The target is a helix-turn-helix domain protein from Alienimonas californiensis.

Target sequence: MLSPFPPVESNDPFRVLLTPREAADVLGISERKLRDVTVPHGNLPRVMVGRCVRYRPAALEAWAAGREEAAAGDD

Starting nanobody, numbered sequentially along the chain: QVQLQESGGGTVQPGGSLKLSCSAAPESFRKLGVMGWFRQAPGQEREFVAGISLRLKLTYYADSVKGRFTISRDNAMNAVYLQMNSVKAEDTAVYYCAAADYLPESSSPESFDYWGQGTQVTVSS

All structures and effects on binding described here are computed, not measured.

## Round 1: L58T and L103I

Against the starting design, the first reference, L58T with L103I likely ties on binding and is not kept. In CDR2, the smaller Thr58 retains target Val26 but loses Leu18 and Pro57. In CDR3, Ile103 reproduces leucine's contacts with target Phe14, Pro57, Ala58 and Glu61.

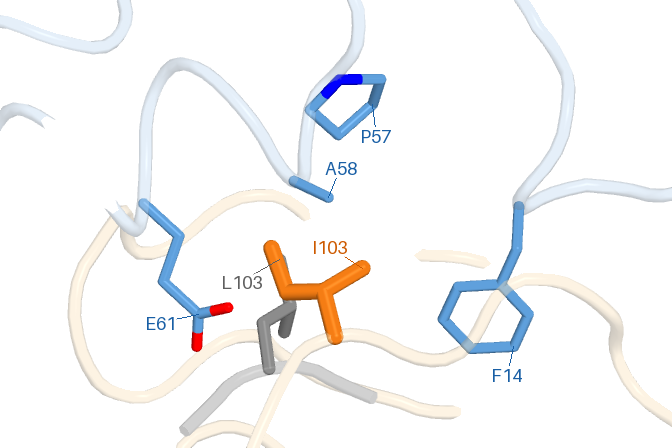
L103I near target Phe14, Pro57, Ala58 and Glu61, with the old side chain gray, the new one orange and target residues blue. Throughout, dashed lines are the polar contacts of just the one model drawn; the description keeps to bonds found in a majority of the models.

## Round 2: E105S and F112A

The predicted effect of E105S with F112A on binding is strongly negative. In the reference's CDR3, Glu105 forms a salt bridge with target Arg56, and Phe112 rests against target Phe14. The variant cannot be placed reliably, and either truncation could be responsible.

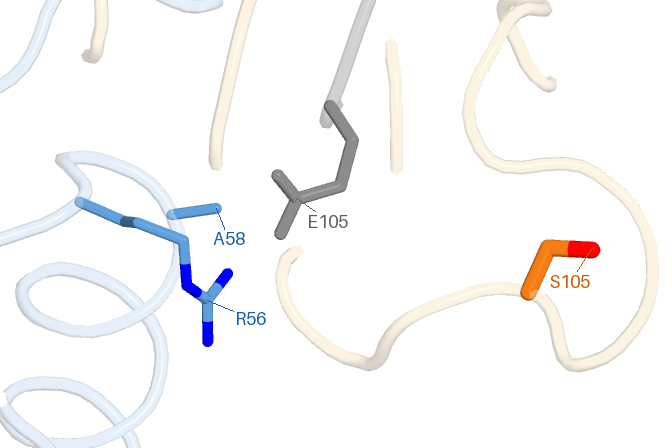
E105S laid onto the reference pose, near target Arg56 and Ala58.

## Round 3: K57R and Y102G

K57R with Y102G has no clear predicted effect on binding and is not kept. Either basic residue at binder position 57 only grazes target Val26. Gly102 gives up tyrosine's contact with target Glu61, and binder Leu103 loses its backbone hydrogen bond there. A new bond from binder Ser53 to that glutamate may compensate.

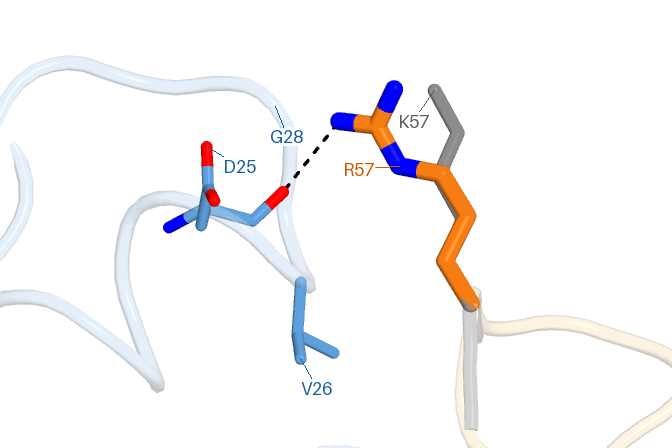
K57R near target Asp25, Val26 and Gly28.

## Round 4: L58M

The L58M variant is predicted to bind more strongly than the reference, and replaces it. Methionine meets the same target residues as leucine, Leu18, Val26 and Pro57, while binder Tyr102 gains contact with target Ala65. The flexible, unbranched side chain may fit this hydrophobic patch more comfortably.

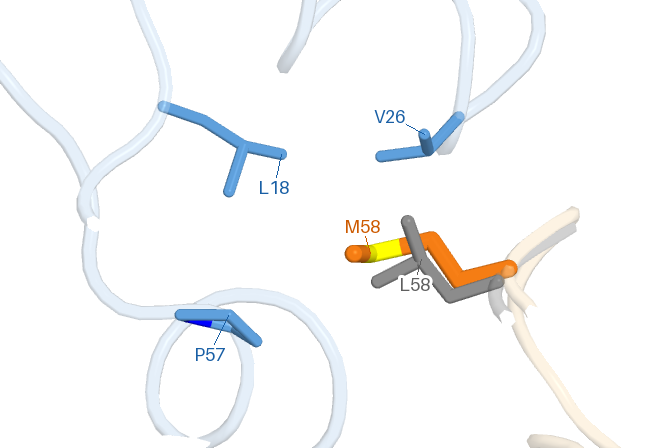
L58M near target Leu18, Val26 and Pro57.

## Round 5: R55Y and Y102S

Against the reference, R55Y with Y102S likely loses on binding. Arg55 in CDR2 forms salt bridges with target Glu61 and Glu68, which tyrosine contacts but cannot neutralize. Ser102 loses tyrosine's contact with target Ala65, so both mutations remove something potentially useful.

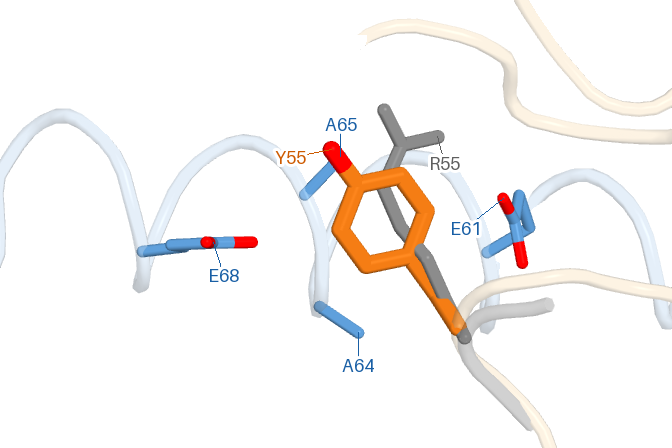
R55Y near target Glu61, Ala64, Ala65 and Glu68.

## Round 6: Y60E and F112D

The computed effect of Y60E with F112D is strongly negative. Binder Tyr60, in CDR2, covers target Pro13 and Phe14, and binder Phe112 also meets Phe14. No dependable pose emerges, plausibly because two carboxylates replace aromatic rings against a nonpolar surface.

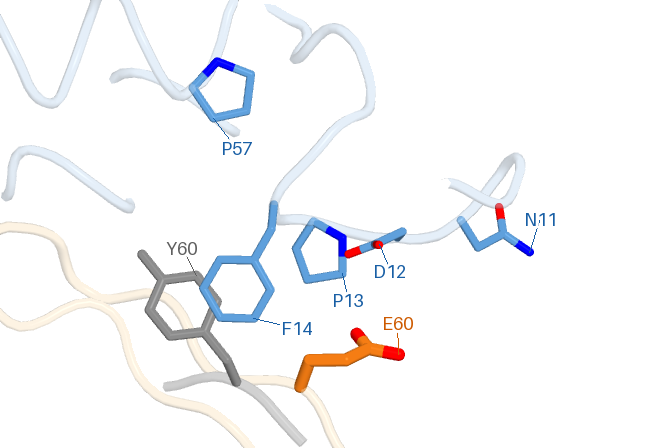
Y60E near target Asp12, Pro13, Phe14 and Pro57.

## Round 7: R55Y

R55Y alone is predicted to be unfavorable for binding. The tyrosine lies along target Glu61, Ala64 and Ala65 and hydrogen-bonds to Glu68. In this background, these contacts apparently do not repay the loss of arginine's two salt bridges.

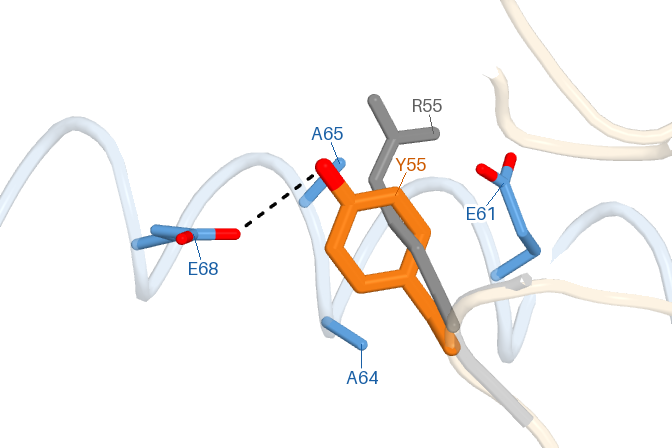
R55Y near target Glu61, Ala64, Ala65 and Glu68.

## Round 8: R55K and L103N

Built from the reference, the R55K and L103N variant is the weaker predicted binder. Lys55 keeps the positive charge but forms neither salt bridge, touching only target Glu61. The polar Asn103 preserves the backbone hydrogen bond to Glu61 but loses target Phe14 and Pro57. Either loss could contribute.

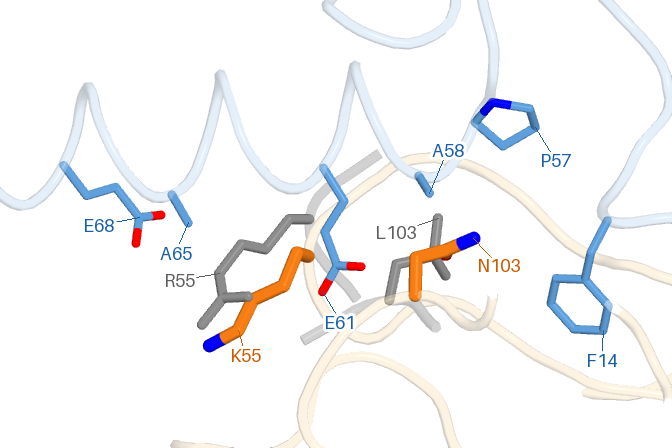
L103N and R55K near target Phe14, Pro57, Glu61 and Glu68.

## Round 9: M58I and S107P

Against the reference, M58I with S107P likely loses heavily on binding. Ser107 in CDR3 makes two hydrogen bonds to target Asp12, one involving backbone, and proline has neither a hydroxyl nor an amide hydrogen to offer. Isoleucine adds branching beside target Val26. With no reliable pose, both explanations remain tentative.

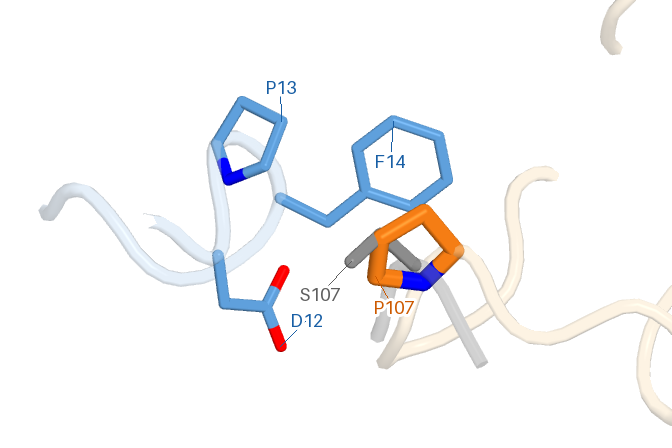
S107P near target Asp12, Pro13 and Phe14.

## Round 10: V34F and R55S

The predicted effect of V34F with R55S is strongly negative, and the complex is too uncertain to interpret. The mutations enlarge a CDR1 residue that only brushes target Phe14 and remove the arginine that pairs with target Glu61 and Glu68.

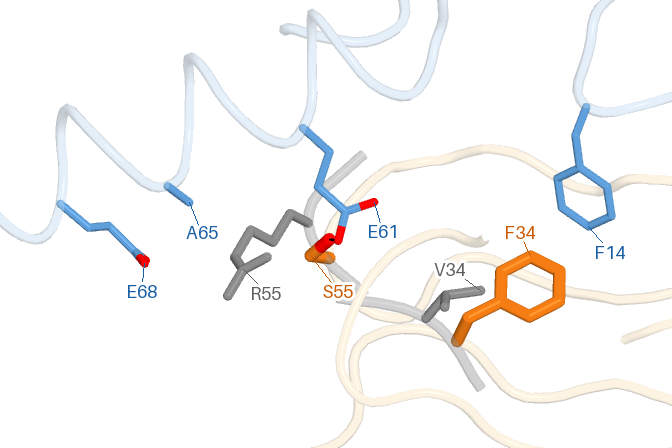
R55S and V34F near target Phe14, Glu61, Ala65 and Glu68.

## Round 11: Y60L and S107R

Y60L with S107R is computed to be unfavorable. Binder Leu60 still covers target Pro13 and Phe14. Arg107 lies against the same pair but, despite its charge, replaces neither of serine's hydrogen bonds to target Asp12. Binder framework residue Phe48 also loses Pro13, suggesting a disturbed fit.

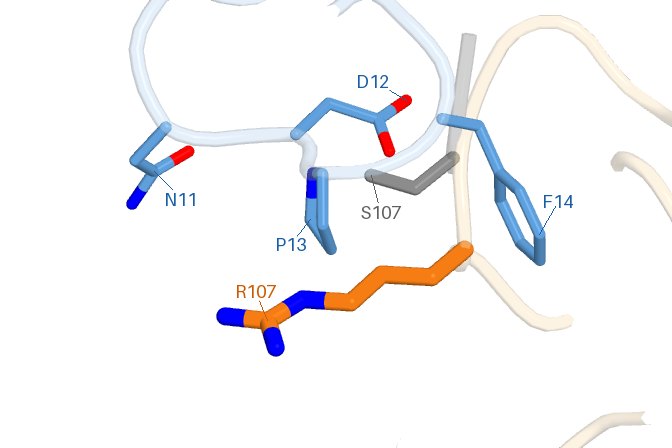
S107R near target Asn11, Asp12, Pro13 and Phe14.

## Round 12: P104F and S106D

The P104F and S106D variant is expected to bind more weakly than the reference. In CDR3, Pro104 sits against target Phe14, which the larger phenylalanine hardly reaches. Asp106 gains a salt bridge with target Arg15 but brings negative charge close to target Asp12, where repulsion may offset the gain.

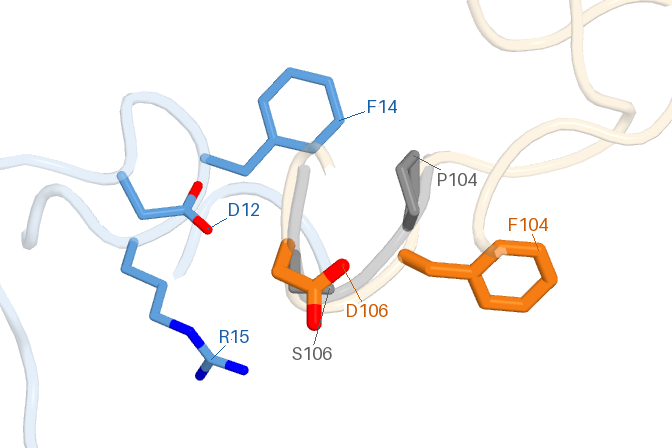
S106D and P104F near target Asp12, Phe14 and Arg15.

## Round 13: R55H and M58I

Against the reference, R55H with M58I likely loses heavily, yielding no trustworthy pose. Histidine, shorter and mostly neutral, is unlikely to reproduce arginine's salt bridges to target Glu61 and Glu68. Both variants carrying binder Ile58 fare very poorly, although neither isolates it.

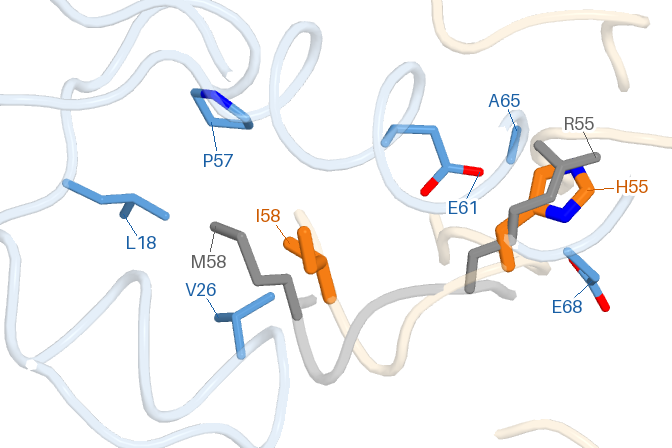
R55H and M58I near target Leu18, Val26, Pro57, Glu61 and Glu68.

## Round 14: R55Y and L103F

The predicted effect of R55Y with L103F is positive, and this variant becomes the reference. Tyr55 trades the salt bridges for packing along target Glu61, Ala64, Ala65 and Glu68, plus a backbone hydrogen bond to Glu61. Phe103 keeps leucine's packing partners, target Phe14, Pro57, Ala58 and Glu61, but loses its backbone bond. Binder Ser53 gains a hydrogen bond to Glu61, while binder Met58 retains only target Val26.

The variant differs from that of round 7 only by L103F, so Phe103 supplies the gain when Tyr55 is present, perhaps by filling the nonpolar surface more fully. Its effect alongside Arg55 is untested.

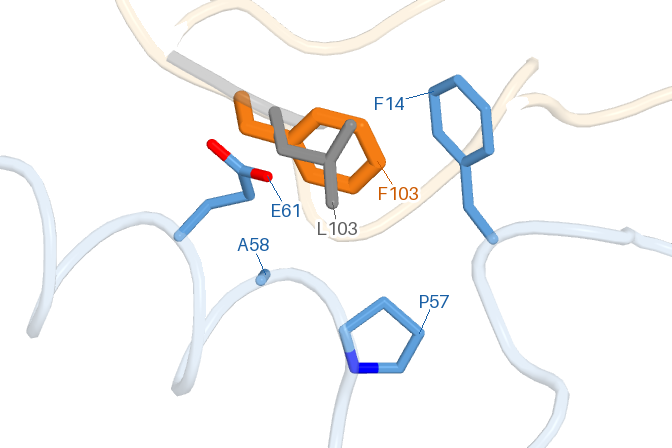
L103F near target Phe14, Pro57, Ala58 and Glu61.

## Round 15: K57R

K57R has no appreciable predicted effect and is not kept. Binder Lys57 makes no consistent target contact, and arginine only skims target Glu61, as expected of a peripheral position.

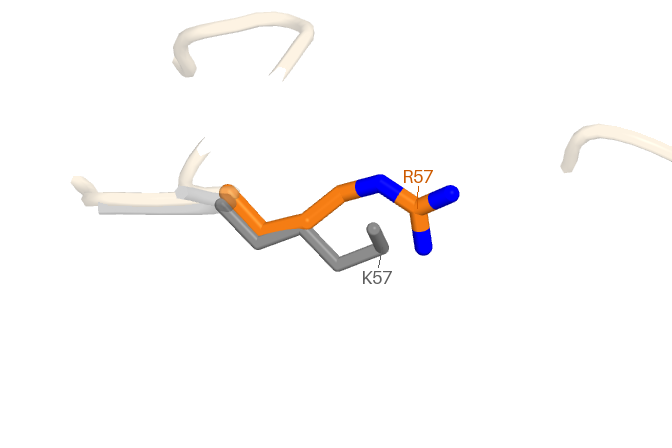
K57R, with no target residue close enough to be drawn.

## Round 16: V34F

Built from the reference, the V34F variant is the weaker predicted binder. Phenylalanine makes fuller contact with target Phe14 than valine does, while target Pro57 exchanges binder Tyr60 for binder Met58. The contacts do not clearly explain the loss, though crowding is possible.

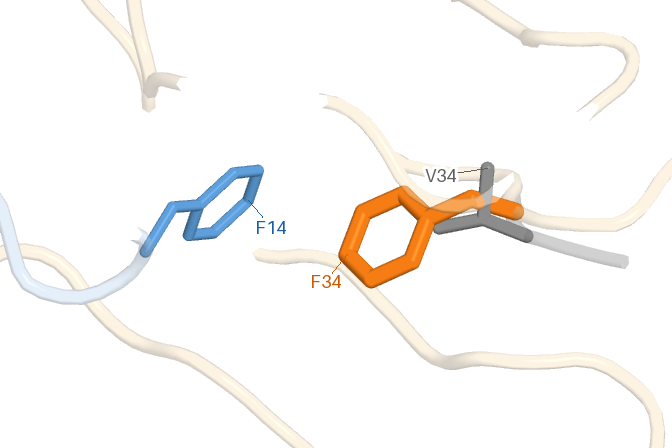
V34F near target Phe14.

## Round 17: Y60V and S107M

Against the reference, Y60V with S107M likely loses by a wide margin, and its pose is unresolved. Valine is probably too short to span target Pro13, Phe14 and Pro57 as tyrosine does. Methionine lacks the hydroxyl that serine offers target Asp12.

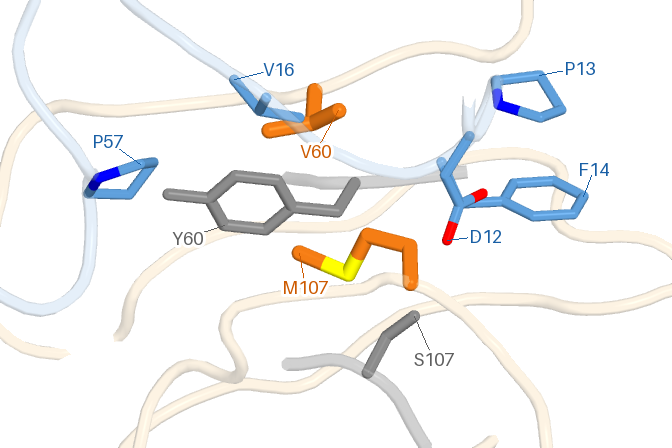
Y60V and S107M near target Asp12, Pro13, Phe14 and Pro57.

## Round 18: L54K and E105K

The predicted effect of L54K with E105K is neutral, and the reference stands. Lys54 in CDR2 turns a marginal contact with target Glu61 into a backbone hydrogen bond. Lys105 loses the salt bridge to target Arg56 but makes a backbone hydrogen bond with target Arg15. The bridge therefore appears dispensable in this combination.

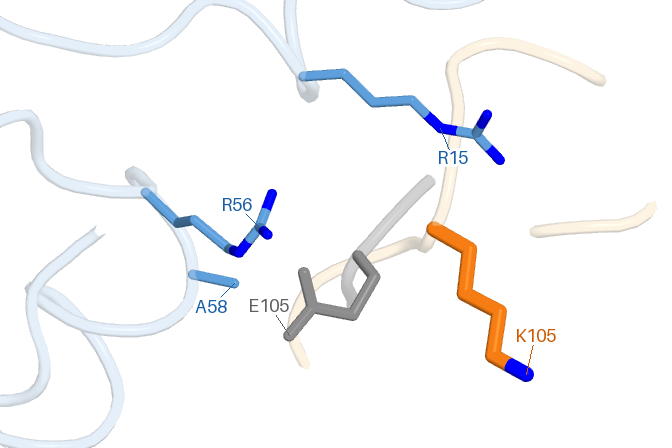
E105K near target Arg15, Arg56 and Ala58.

## What the predictions favor

The best design, from round 14, carries R55Y, L58M and L103F. It is predicted to bind far better than the starting nanobody, with moderate confidence in the modelled interface.

Final sequence: QVQLQESGGGTVQPGGSLKLSCSAAPESFRKLGVMGWFRQAPGQEREFVAGISLYLKMTYYADSVKGRFTISRDNAMNAVYLQMNSVKAEDTAVYYCAAADYFPESSSPESFDYWGQGTQVTVSS

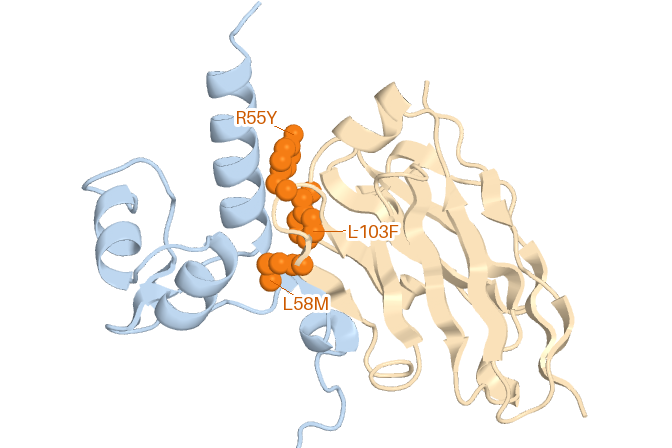
The final complex, with the target pale blue, the binder pale orange and side chains that differ from the start as orange spheres.

The predictions favor nonpolar coverage of target Pro13, Phe14 and Pro57, shared among binder Phe48, Tyr60, Phe103, Pro104 and Phe112. Beside target Val26, binder Leu56 provides packing, and methionine is preferred over leucine at binder position 58. The target helix bearing Glu61 and Glu68 accepts either salt bridges from binder Arg55 or packing from Tyr55, the latter favored only with Phe103. Target Asp12 appears to suit a small hydrogen-bond donor such as binder Ser107. Binder positions 57 and 105 seem more tolerant.

The predictions disfavor phenylalanine at binder position 34. Less certainly, since the evidence comes from paired mutations, they argue against small or acidic residues at binder positions 60 and 112, isoleucine at 58, asparagine at 103, phenylalanine at 104, aspartate at 106 and replacement of Ser107.